Biochemist: This site on YopX protein mixes aromatic rings with charges of both signs, so an antibody Fv has to cover greasy surface while keeping polar groups satisfied.

The target sequence: MREILFRGKCRKSGRWIYGDLLKHGENDYSIYEEGKAYSIPVREETIGQYIGFKDYDGNRIFEGDIIKVSRKSKCGFGDIYGLVVAEWDSKQRAFVLLPSDDYFDDIRMIAVVNNKYNNPDLYKEVIA

The starting Fv, numbered sequentially along each chain: VH: DVQLQQSGAELVRPGASVKLSCKASGYTFTDYEMHWVKQTPVHGLEWIGAIDPEDGETAYSQKFKGKATKTADKSSSTAYMELRSLTSEDSAVYYCTIKKPGGDRLPYWGQGTLVTVSS VL: DIVMTQSPKSMSMSVGERVTLSCKASENVLYYVSWYQQKPEQSPKLLIYGDSKRFTGVPDRFTGSGSATDFTLTLSSVQAEDLADYYCGQIKSLPYTFGAGTKLELK

Modelled complex:
């Protein structure tokens, strides 16, 4: 069974909360952190799922993460580098890397460098 | 434990050639690029070039094209750099260091090889 | 080639002081800046990579910060063992390039 994890920002503190997502009702979500006996209310717009891949440092990649990526150059030594954002694509019903048209197998996910909620300016730059 | 063991110091005459070695252990040799860096007091750290041991592809800084030639021996997990037509400007400490393809760091460096070109 | 410009050239400090070293890149280096420590007669040792990530075993007092073209290395409380040369470098584009270094000395 693939690992299922969510994150969201704590409503009060803005700290990222990771764990099991619970929906209590319309616009009412919380996350249970591992080892906690209680859940923490989270900001609905910040909720994202673990996409099933880790970067080179072993960090889990979540929806909304901005990721440093590379692909091997087809001509000579080295790699081609770029930034992408992990997103859910409702039309494809899959996680995708924007603005890249690459599939996950064709690309190396080097490092999570930020996310669209903590750095919306960088996010706008990447998807433009 | 990753280790890069470089060959010993060289004292050579102008016009000669020298072949430096970097023996790798503690990792799969073909999984990492081998990079070479020159250090002098005047110019500091200068990247010379690299070889990918898996496919033999090389890259060289424009400054070092024609000066340096890189090879790798998969069976001995050893990378080599030959410097030719030596002048006093080639006197330096030479380091090997490794990088994963696409990686963002040079995490391990050899101990360095001192090359002295004397008149 | 991307030029990496470090300042200051040298700096004298007392143990326990806060130190900030500067590095400027001539163009955006997309999270491919590293900081290295080099002690006399030793090879460079990686301290910081990806602009701000600490390499394994590097003490918390070392902090990398900055983005795009302007980067700093901060030592929150200098220790005697931190006296060394410090280099920034970029590995975004070939040829990889390094700053000229900053020498950190004890008063």
């Amino acid at each position: 069974m693939r690992e299922i994890l969510f994150r969201g920002k704590c409503r009060k503190s803005g700290r990222w909360i990771y764990g099991d997502l619970l929906k209590h009702g319309e616009n009412d979500y919380s996350i249970y952190e591992e080892g906690k006996a209680y859940s923490i209310p989270v900001r609905e717009e910040t909720i994202g799922q673990y996409i099933g891949f880790k970067d080179y440092d072993g960090n889990r990649i979540f929806e909304g993460d901005i990721i440093k990526v590379s692909r091997k150059s087809k001509c000579g030594f080295g790699d081609i580098y770029g930034l992408v954002v992990a997103e859910w694509d409702s039309k494809q019903r899959a996680f995708v890397l924007l603005p890249s048209d690459d599939y996950f197998d064709d690309i190396r996910m080097i490092a999570v460098v930020n996310n669209k909620y903590n750095n919306p300016d960088l996010y706008k730059e990447v998807i433009a | 434990d990753v280790q890069l063991q470089q060959s010993g110091a060289e004292l050579v005459r102008p016009g000669a050639s020298v072949k430096l070695s970097c023996k790798a252990s503690g990792y799969t040799f073909t999984d990492y690029e081998m990079h070479w860096v020159k250090q002098t007091p005047v110019h500091g750290l200068e990247w010379i070039g690299a070889i990918d041991p898996e496919d033999g592809e090389t890259a060289y800084s424009q400054k070092f094209k024609g000066k340096a030639t890189k090879t790798a021996d998969k069976s001995s997990s050893t990378a080599y750099m030959e410097l030719r037509s030596l002048t006093s400007e080639d006197s330096a400490v030479y380091y090997c260091t490794i990088k994963k393809p696409g990686g963002d760091r040079l995490p391990y460096w050899g101990q360095g090889t001192l090359v002295t070109v004397s008149s | 080639d991307i030029v990496m410009t470090q300042s200051p050239k040298s700096m004298s400090m007392s143990v326990g002081e806060r130190v900030t070293l500067s590095c400027k890149a001539s163009e955006n280096v997309l999270y491919y800046v590293s900081w290295y420590q080099q002690k006399p007669e030793q090879s460079p040792k990686l301290l910081i990579y990806g602009d701000s990530k600490r390499f394994t075993g590097v003490p918390d007092r070392f902090t990398g910060s900055g983005s795009a073209t302007d980067f700093t290395l901060t030592l929150s409380s200098v220790q005697a063992e931190d006296l060394a040369d410090y280099y920034c470098g970029q590995i975004k584009s070939l040829p990889y390039t390094f700053g000229a270094g900053t020498k950190l000395e004890l008063k």

Structural biologist: Every structure and binding effect here is computed, not measured. Initially, several heavy-chain residues surround target F77, heavy-chain D104 pairs with target K68, and light-chain Y31 lies against target K68, L83, V113 and L122.

Biochemist: Would heavy-chain G102->K improve our starting design?

Structural biologist: No, the prediction is a large setback. The glycine backbone hydrogen-bonds to target D79, whereas the lysine variant cannot be placed reliably. Its charge may be unwelcome near target R108.

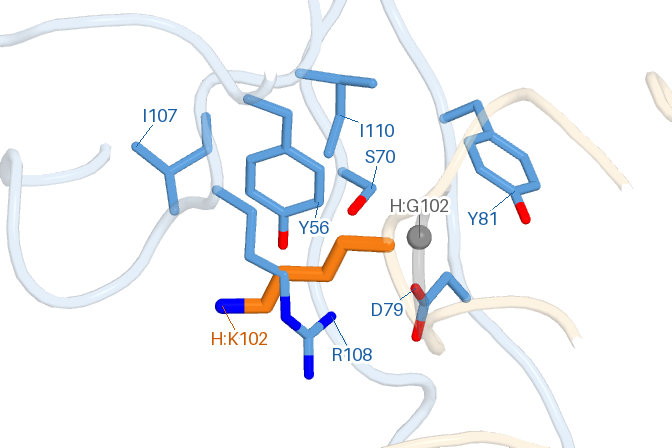
Heavy-chain G102->K is overlaid on the earlier pose, with the old residue gray, the new orange, and target residues including S70, D79 and R108 blue. Each close-up shows one of several predicted models, with close polar atoms joined by dashes; only those that persist from model to model count as bonds in the text.

Biochemist: How would you classify the effect of heavy-chain R105->H + light-chain Y32->L on binding?

Structural biologist: Predicted binding is greatly increased, making this the running best. Heavy-chain 105 gives up its salt bridge to target D57, while the leucine keeps tyrosine's contacts with target K68 and Y81. Heavy-chain K99 now pairs with target D79, and the heavy-chain G103 backbone bonds to target Y81. The smaller residues may let the loops settle differently, though neither swap is tested alone.

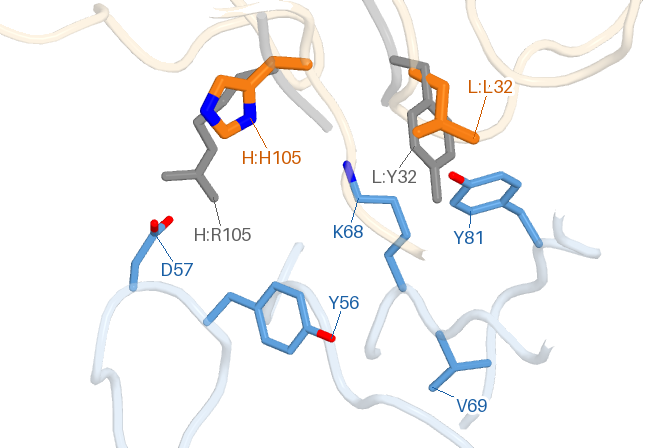
Heavy-chain R105->H + light-chain Y32->L appear with target D57, K68 and Y81.

Biochemist: Does heavy-chain P101->R strengthen or weaken the complex?

Structural biologist: It strengthens the modeled complex and is carried forward. Both residues only graze target Y56 and R108, so the contacts don't explain the gain.

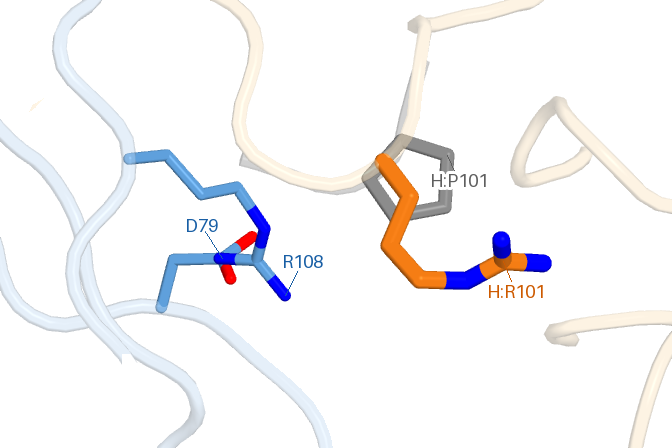
Heavy-chain P101->R is shown with target D79 and R108.

Biochemist: Does heavy-chain G102->F give the target a stronger partner than the running best?

Structural biologist: No, a weaker one is predicted. The backbone still bonds to target D79, and the ring adds packing against target S70, R71, K72 and R108. However, heavy-chain E57 loses its salt bridge to target K72, and heavy-chain K100 leaves target Y56. Accommodating the ring may cost more than it returns.

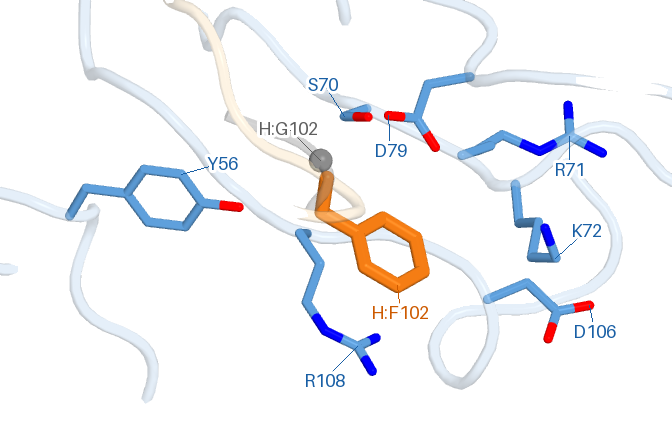
Heavy-chain G102->F sits among target S70, R71, K72 and R108.

Biochemist: Does light-chain L30->D + Y31->L lose or gain affinity?

Structural biologist: It loses much predicted affinity. Aspartate gives up leucine's packing on target Y81. Light-chain 31 keeps its backbone bond to target K68 and its contact with V113, but stops packing against target K68, L83 and L122. Both swaps probably uncover hydrophobic surface.

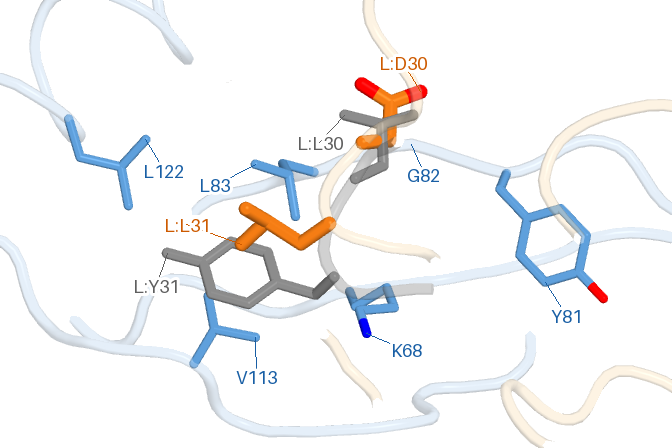
Light-chain L30->D + Y31->L appear with target K68, Y81, L83, V113 and L122.

Biochemist: Would heavy-chain A59->W + K100->W + light-chain K53->Y improve on the running best?

Structural biologist: No, it is a large computed setback. The original residues meet target F77, Y56 and D57 respectively, the last through a salt bridge. The variant has no dependable pose, so crowding by the rings is only a guess.

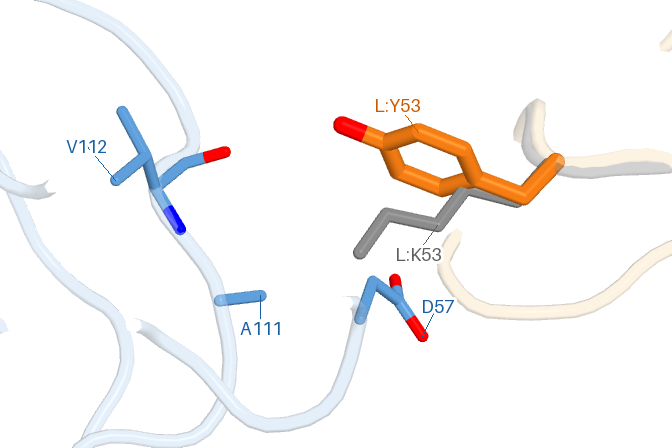
Light-chain K53->Y is overlaid on the earlier pose beside target D57, A111 and V112.

Biochemist: Is binding increased, decreased or unchanged by heavy-chain E57->D + R101->K?

Structural biologist: Essentially unchanged in the prediction, so the running best stays. The shorter acid still touches target F77 but loses the bond to its backbone and the salt bridge to target K72. Lysine, like arginine, only brushes the target. That salt bridge appears dispensable.

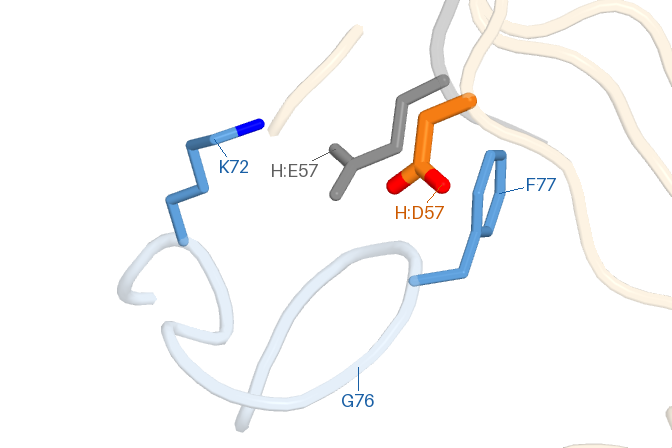
Heavy-chain E57->D is shown with target K72, G76 and F77.

Biochemist: Does heavy-chain H35->Y + G103->I + light-chain L94->M strengthen or weaken the complex?

Structural biologist: It is predicted to do neither, and isn't kept. Tyrosine loses histidine's contact with target F77, while methionine packs there more fully than leucine. Isoleucine retains the backbone bond to target Y81 and reaches target Y56 and R108. Gains and losses may cancel.

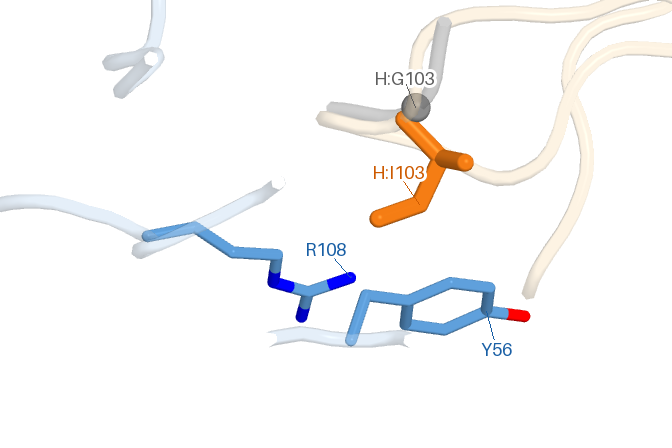
Heavy-chain G103->I appears beside target Y56 and R108.

Biochemist: Does heavy-chain R101->P + light-chain L32->Y make a stronger partner?

Structural biologist: No, a far weaker one in the model. Proline gains a backbone bond to target Y56, and tyrosine meets target K68 and Y81 as leucine does, so the contacts explain little. This variant differs from the start only by heavy-chain H105, suggesting that histidine alone cannot supply the earlier gains.

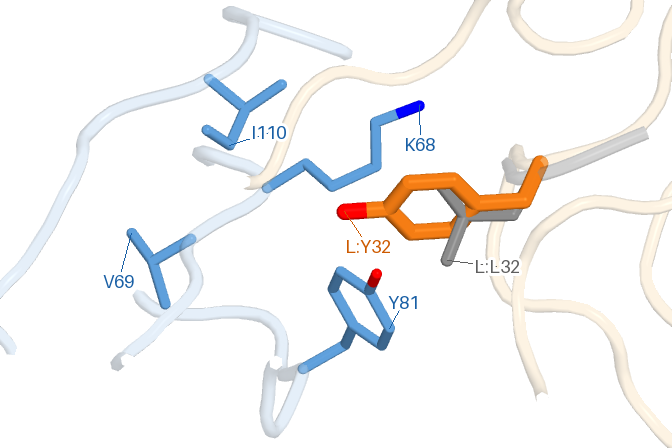
Light-chain L32->Y is shown with target K68, V69, Y81 and I110.

Biochemist: Does heavy-chain I51->L lose or gain affinity?

Structural biologist: Neither, by prediction, and the running best stands. Both isomers merely skim target F77, so little seems to be at stake.

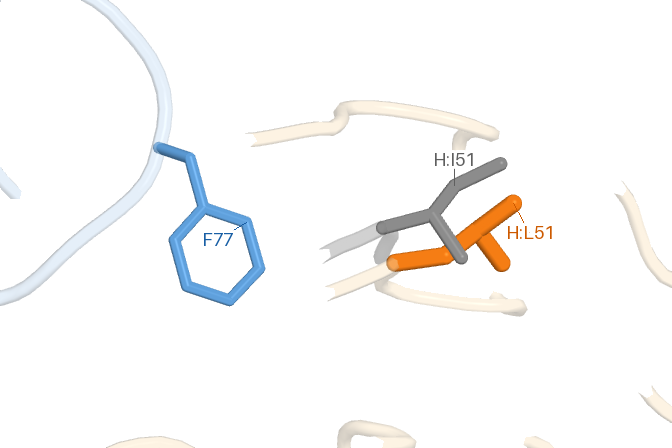
Heavy-chain I51->L appears with target F77.

Biochemist: Would heavy-chain E33->D + light-chain L32->Y be an improvement?

Structural biologist: No, a large setback is expected. Either acid touches target F77 and sits near the like charge of target D79. Tyrosine keeps leucine's contacts and even adds a hydrogen bond to the target V69 backbone. Still, both trials restoring it fare badly, hinting that leucine fits better.

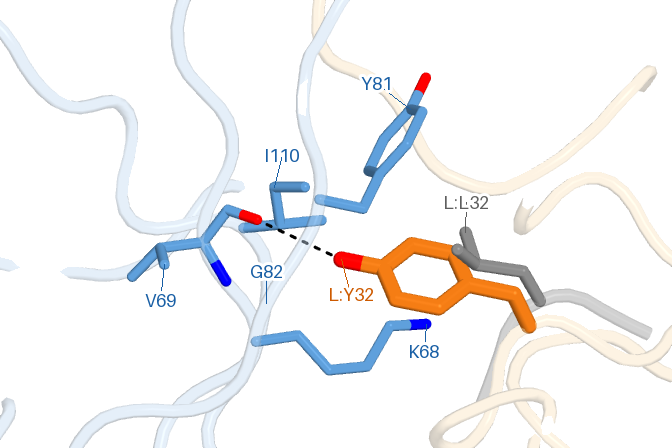
Light-chain L32->Y is drawn with target K68, V69, Y81 and G82.

Biochemist: How would you classify heavy-chain E57->H + D104->N?

Structural biologist: Predicted binding is sharply decreased, with no trustworthy pose. The swaps remove the acids paired with target K72 and K68 respectively. Since losing the K72 bridge is tolerated elsewhere, I suspect the K68 bridge matters more, though histidine could also be disruptive.

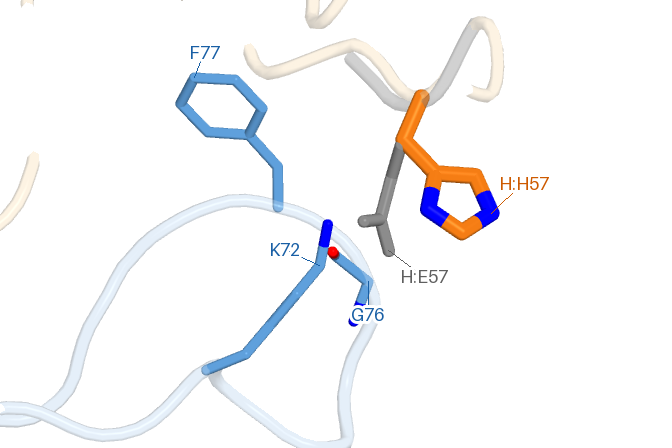
Heavy-chain E57->H is overlaid on the earlier pose near target K72, G76 and F77.

Biochemist: Does light-chain Y31->F + L32->F strengthen or weaken the complex?

Structural biologist: It weakens the modeled complex. Both positions keep their contacts, but heavy-chain K99 and E57 lose their salt bridges to target D79 and K72. A ring at light-chain 32 may shift the fit, although the missing hydroxyl next door could contribute.

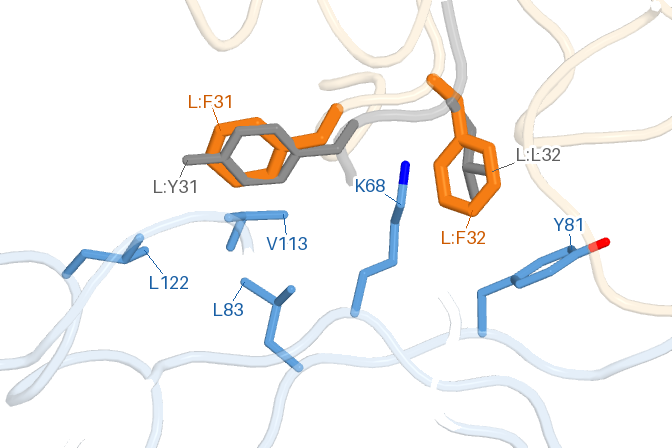
Light-chain Y31->F + L32->F appear with target K68, Y81, L83, V113 and L122.

Biochemist: Does light-chain I91->T + L94->V give the target a stronger partner?

Structural biologist: No, the prediction is a weaker one. Threonine, like isoleucine, hardly reaches target Y81, and valine loses leucine's glancing contact with target F77. Light-chain Y31 also stops packing against target K68, so the larger residues may support the interface indirectly.

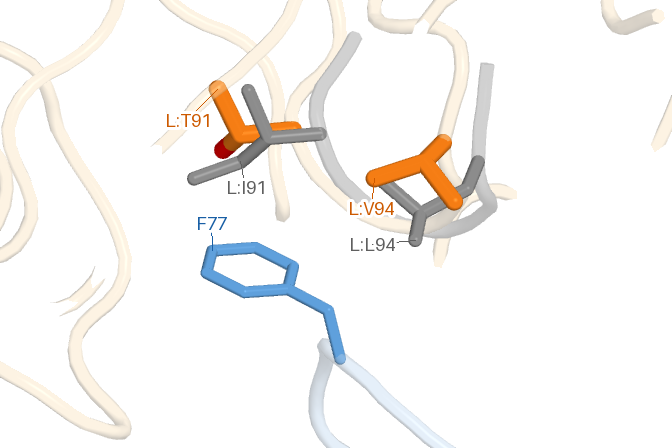
Light-chain I91->T + L94->V are shown with target F77.

Biochemist: Does heavy-chain A50->L + R101->W + G103->I lose or gain affinity?

Structural biologist: Computed affinity falls steeply. Tryptophan adds packing on target R71, K72, D106 and R108, and isoleucine on target Y56. But heavy-chain positions 50 and 35 both lose target F77, suggesting that leucine disturbs the pocket around that ring.

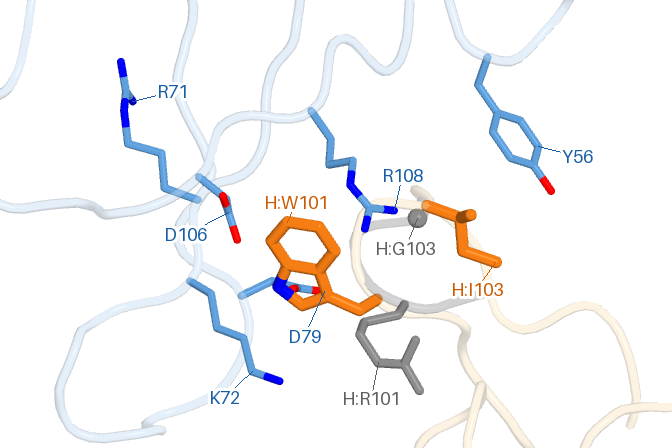
Heavy-chain R101->W + G103->I appear with target Y56, R71, K72, D106 and R108.

Biochemist: Would heavy-chain G102->F + G103->S + light-chain S52->F improve on the running best?

Structural biologist: Yes, it is a predicted improvement and is kept. Heavy-chain F102 retains glycine's backbone bonds to target S70 and D79 while packing against target Y56, S70, R71, K72 and R108. Heavy-chain S103 preserves the bond to target Y81, and light-chain 52, previously without steady contact, grazes target V112 and V113. Since heavy-chain G102->F alone does worse, one or both companions seem to tip the balance.

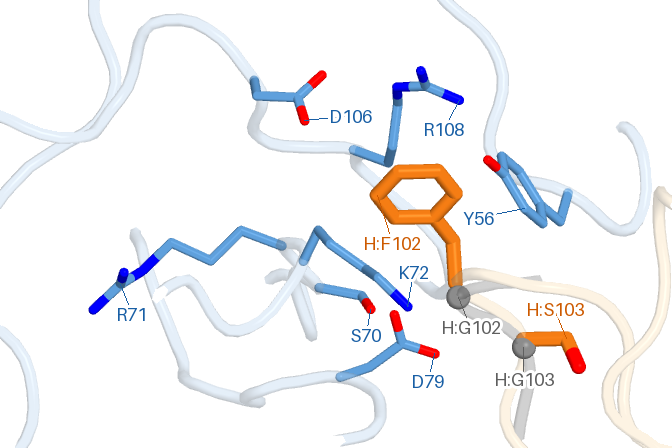
Heavy-chain G102->F + G103->S sit among target Y56, S70, R71, K72, D79 and R108.

Biochemist: Is binding increased, decreased or unchanged by heavy-chain A59->F + light-chain L30->I + Y49->N?

Structural biologist: Greatly decreased in the prediction. Beforehand, alanine touches target F77, leucine touches target L83, and tyrosine hydrogen-bonds to target D57. No reliable pose emerges, as in the other trial with a ring at heavy-chain 59, so crowding is plausible but unproven.

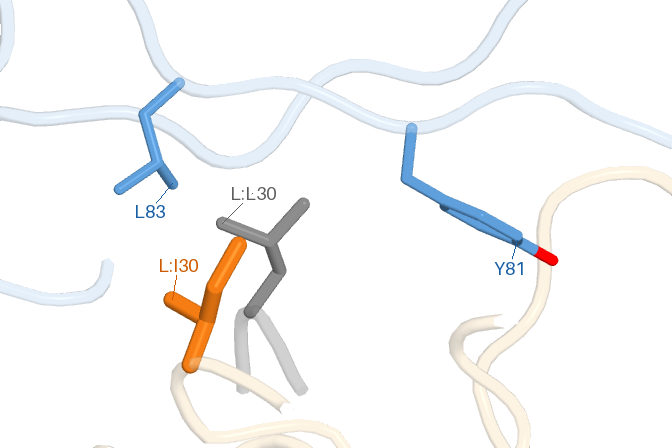
Light-chain L30->I is overlaid on the earlier pose beside target Y81 and L83.

Biochemist: Which design is best overall?

Structural biologist: The one carrying heavy-chain P101->R + G102->F + G103->S + R105->H and light-chain Y32->L + S52->F. It is predicted to bind far better than the start, with a confidently modeled interface.

Its sequence: VH: DVQLQQSGAELVRPGASVKLSCKASGYTFTDYEMHWVKQTPVHGLEWIGAIDPEDGETAYSQKFKGKATKTADKSSSTAYMELRSLTSEDSAVYYCTIKKRFSDHLPYWGQGTLVTVSS VL: DIVMTQSPKSMSMSVGERVTLSCKASENVLYLVSWYQQKPEQSPKLLIYGDFKRFTGVPDRFTGSGSATDFTLTLSSVQAEDLADYYCGQIKSLPYTFGAGTKLELK

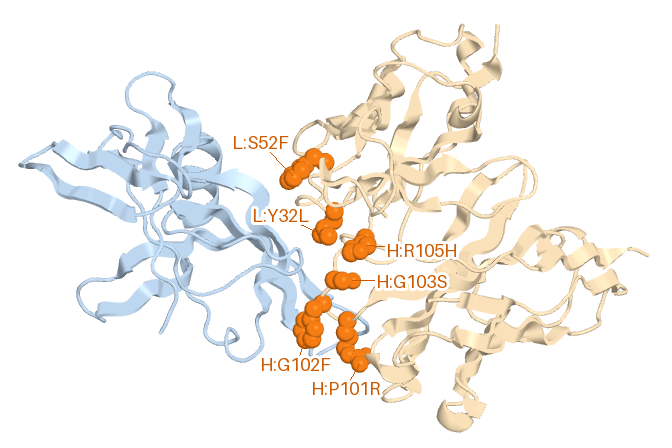
The whole final complex shows the target in pale blue, the binder in pale orange, and side chains that differ from the start as orange spheres.

Biochemist: So what does this target want from a binder?

Structural biologist: The predictions favor a pocket for target F77, lined by heavy-chain E33, D52 and E57 and light-chain L94, with small alanines at heavy-chain 50 and 59. They favor complementary charges: heavy-chain K99 against target D79, heavy-chain D104 against target K68, and light-chain K53 against target D57. The patch around target Y81 and L83 suits light-chain Y31 flanked by leucines. Heavy-chain 102 and 103 supply backbone hydrogen bonds, with phenylalanine at 102 favored only in the company of heavy-chain S103 and light-chain F52. Arginine, or perhaps lysine, suits heavy-chain 101.

The predictions argue against lysine at heavy-chain 102 and, from combined swaps, against bulk at heavy-chain 50 or 59, rings at light-chain 32, and neutralizing heavy-chain D104. Extra contacts alone do not reliably improve predicted binding.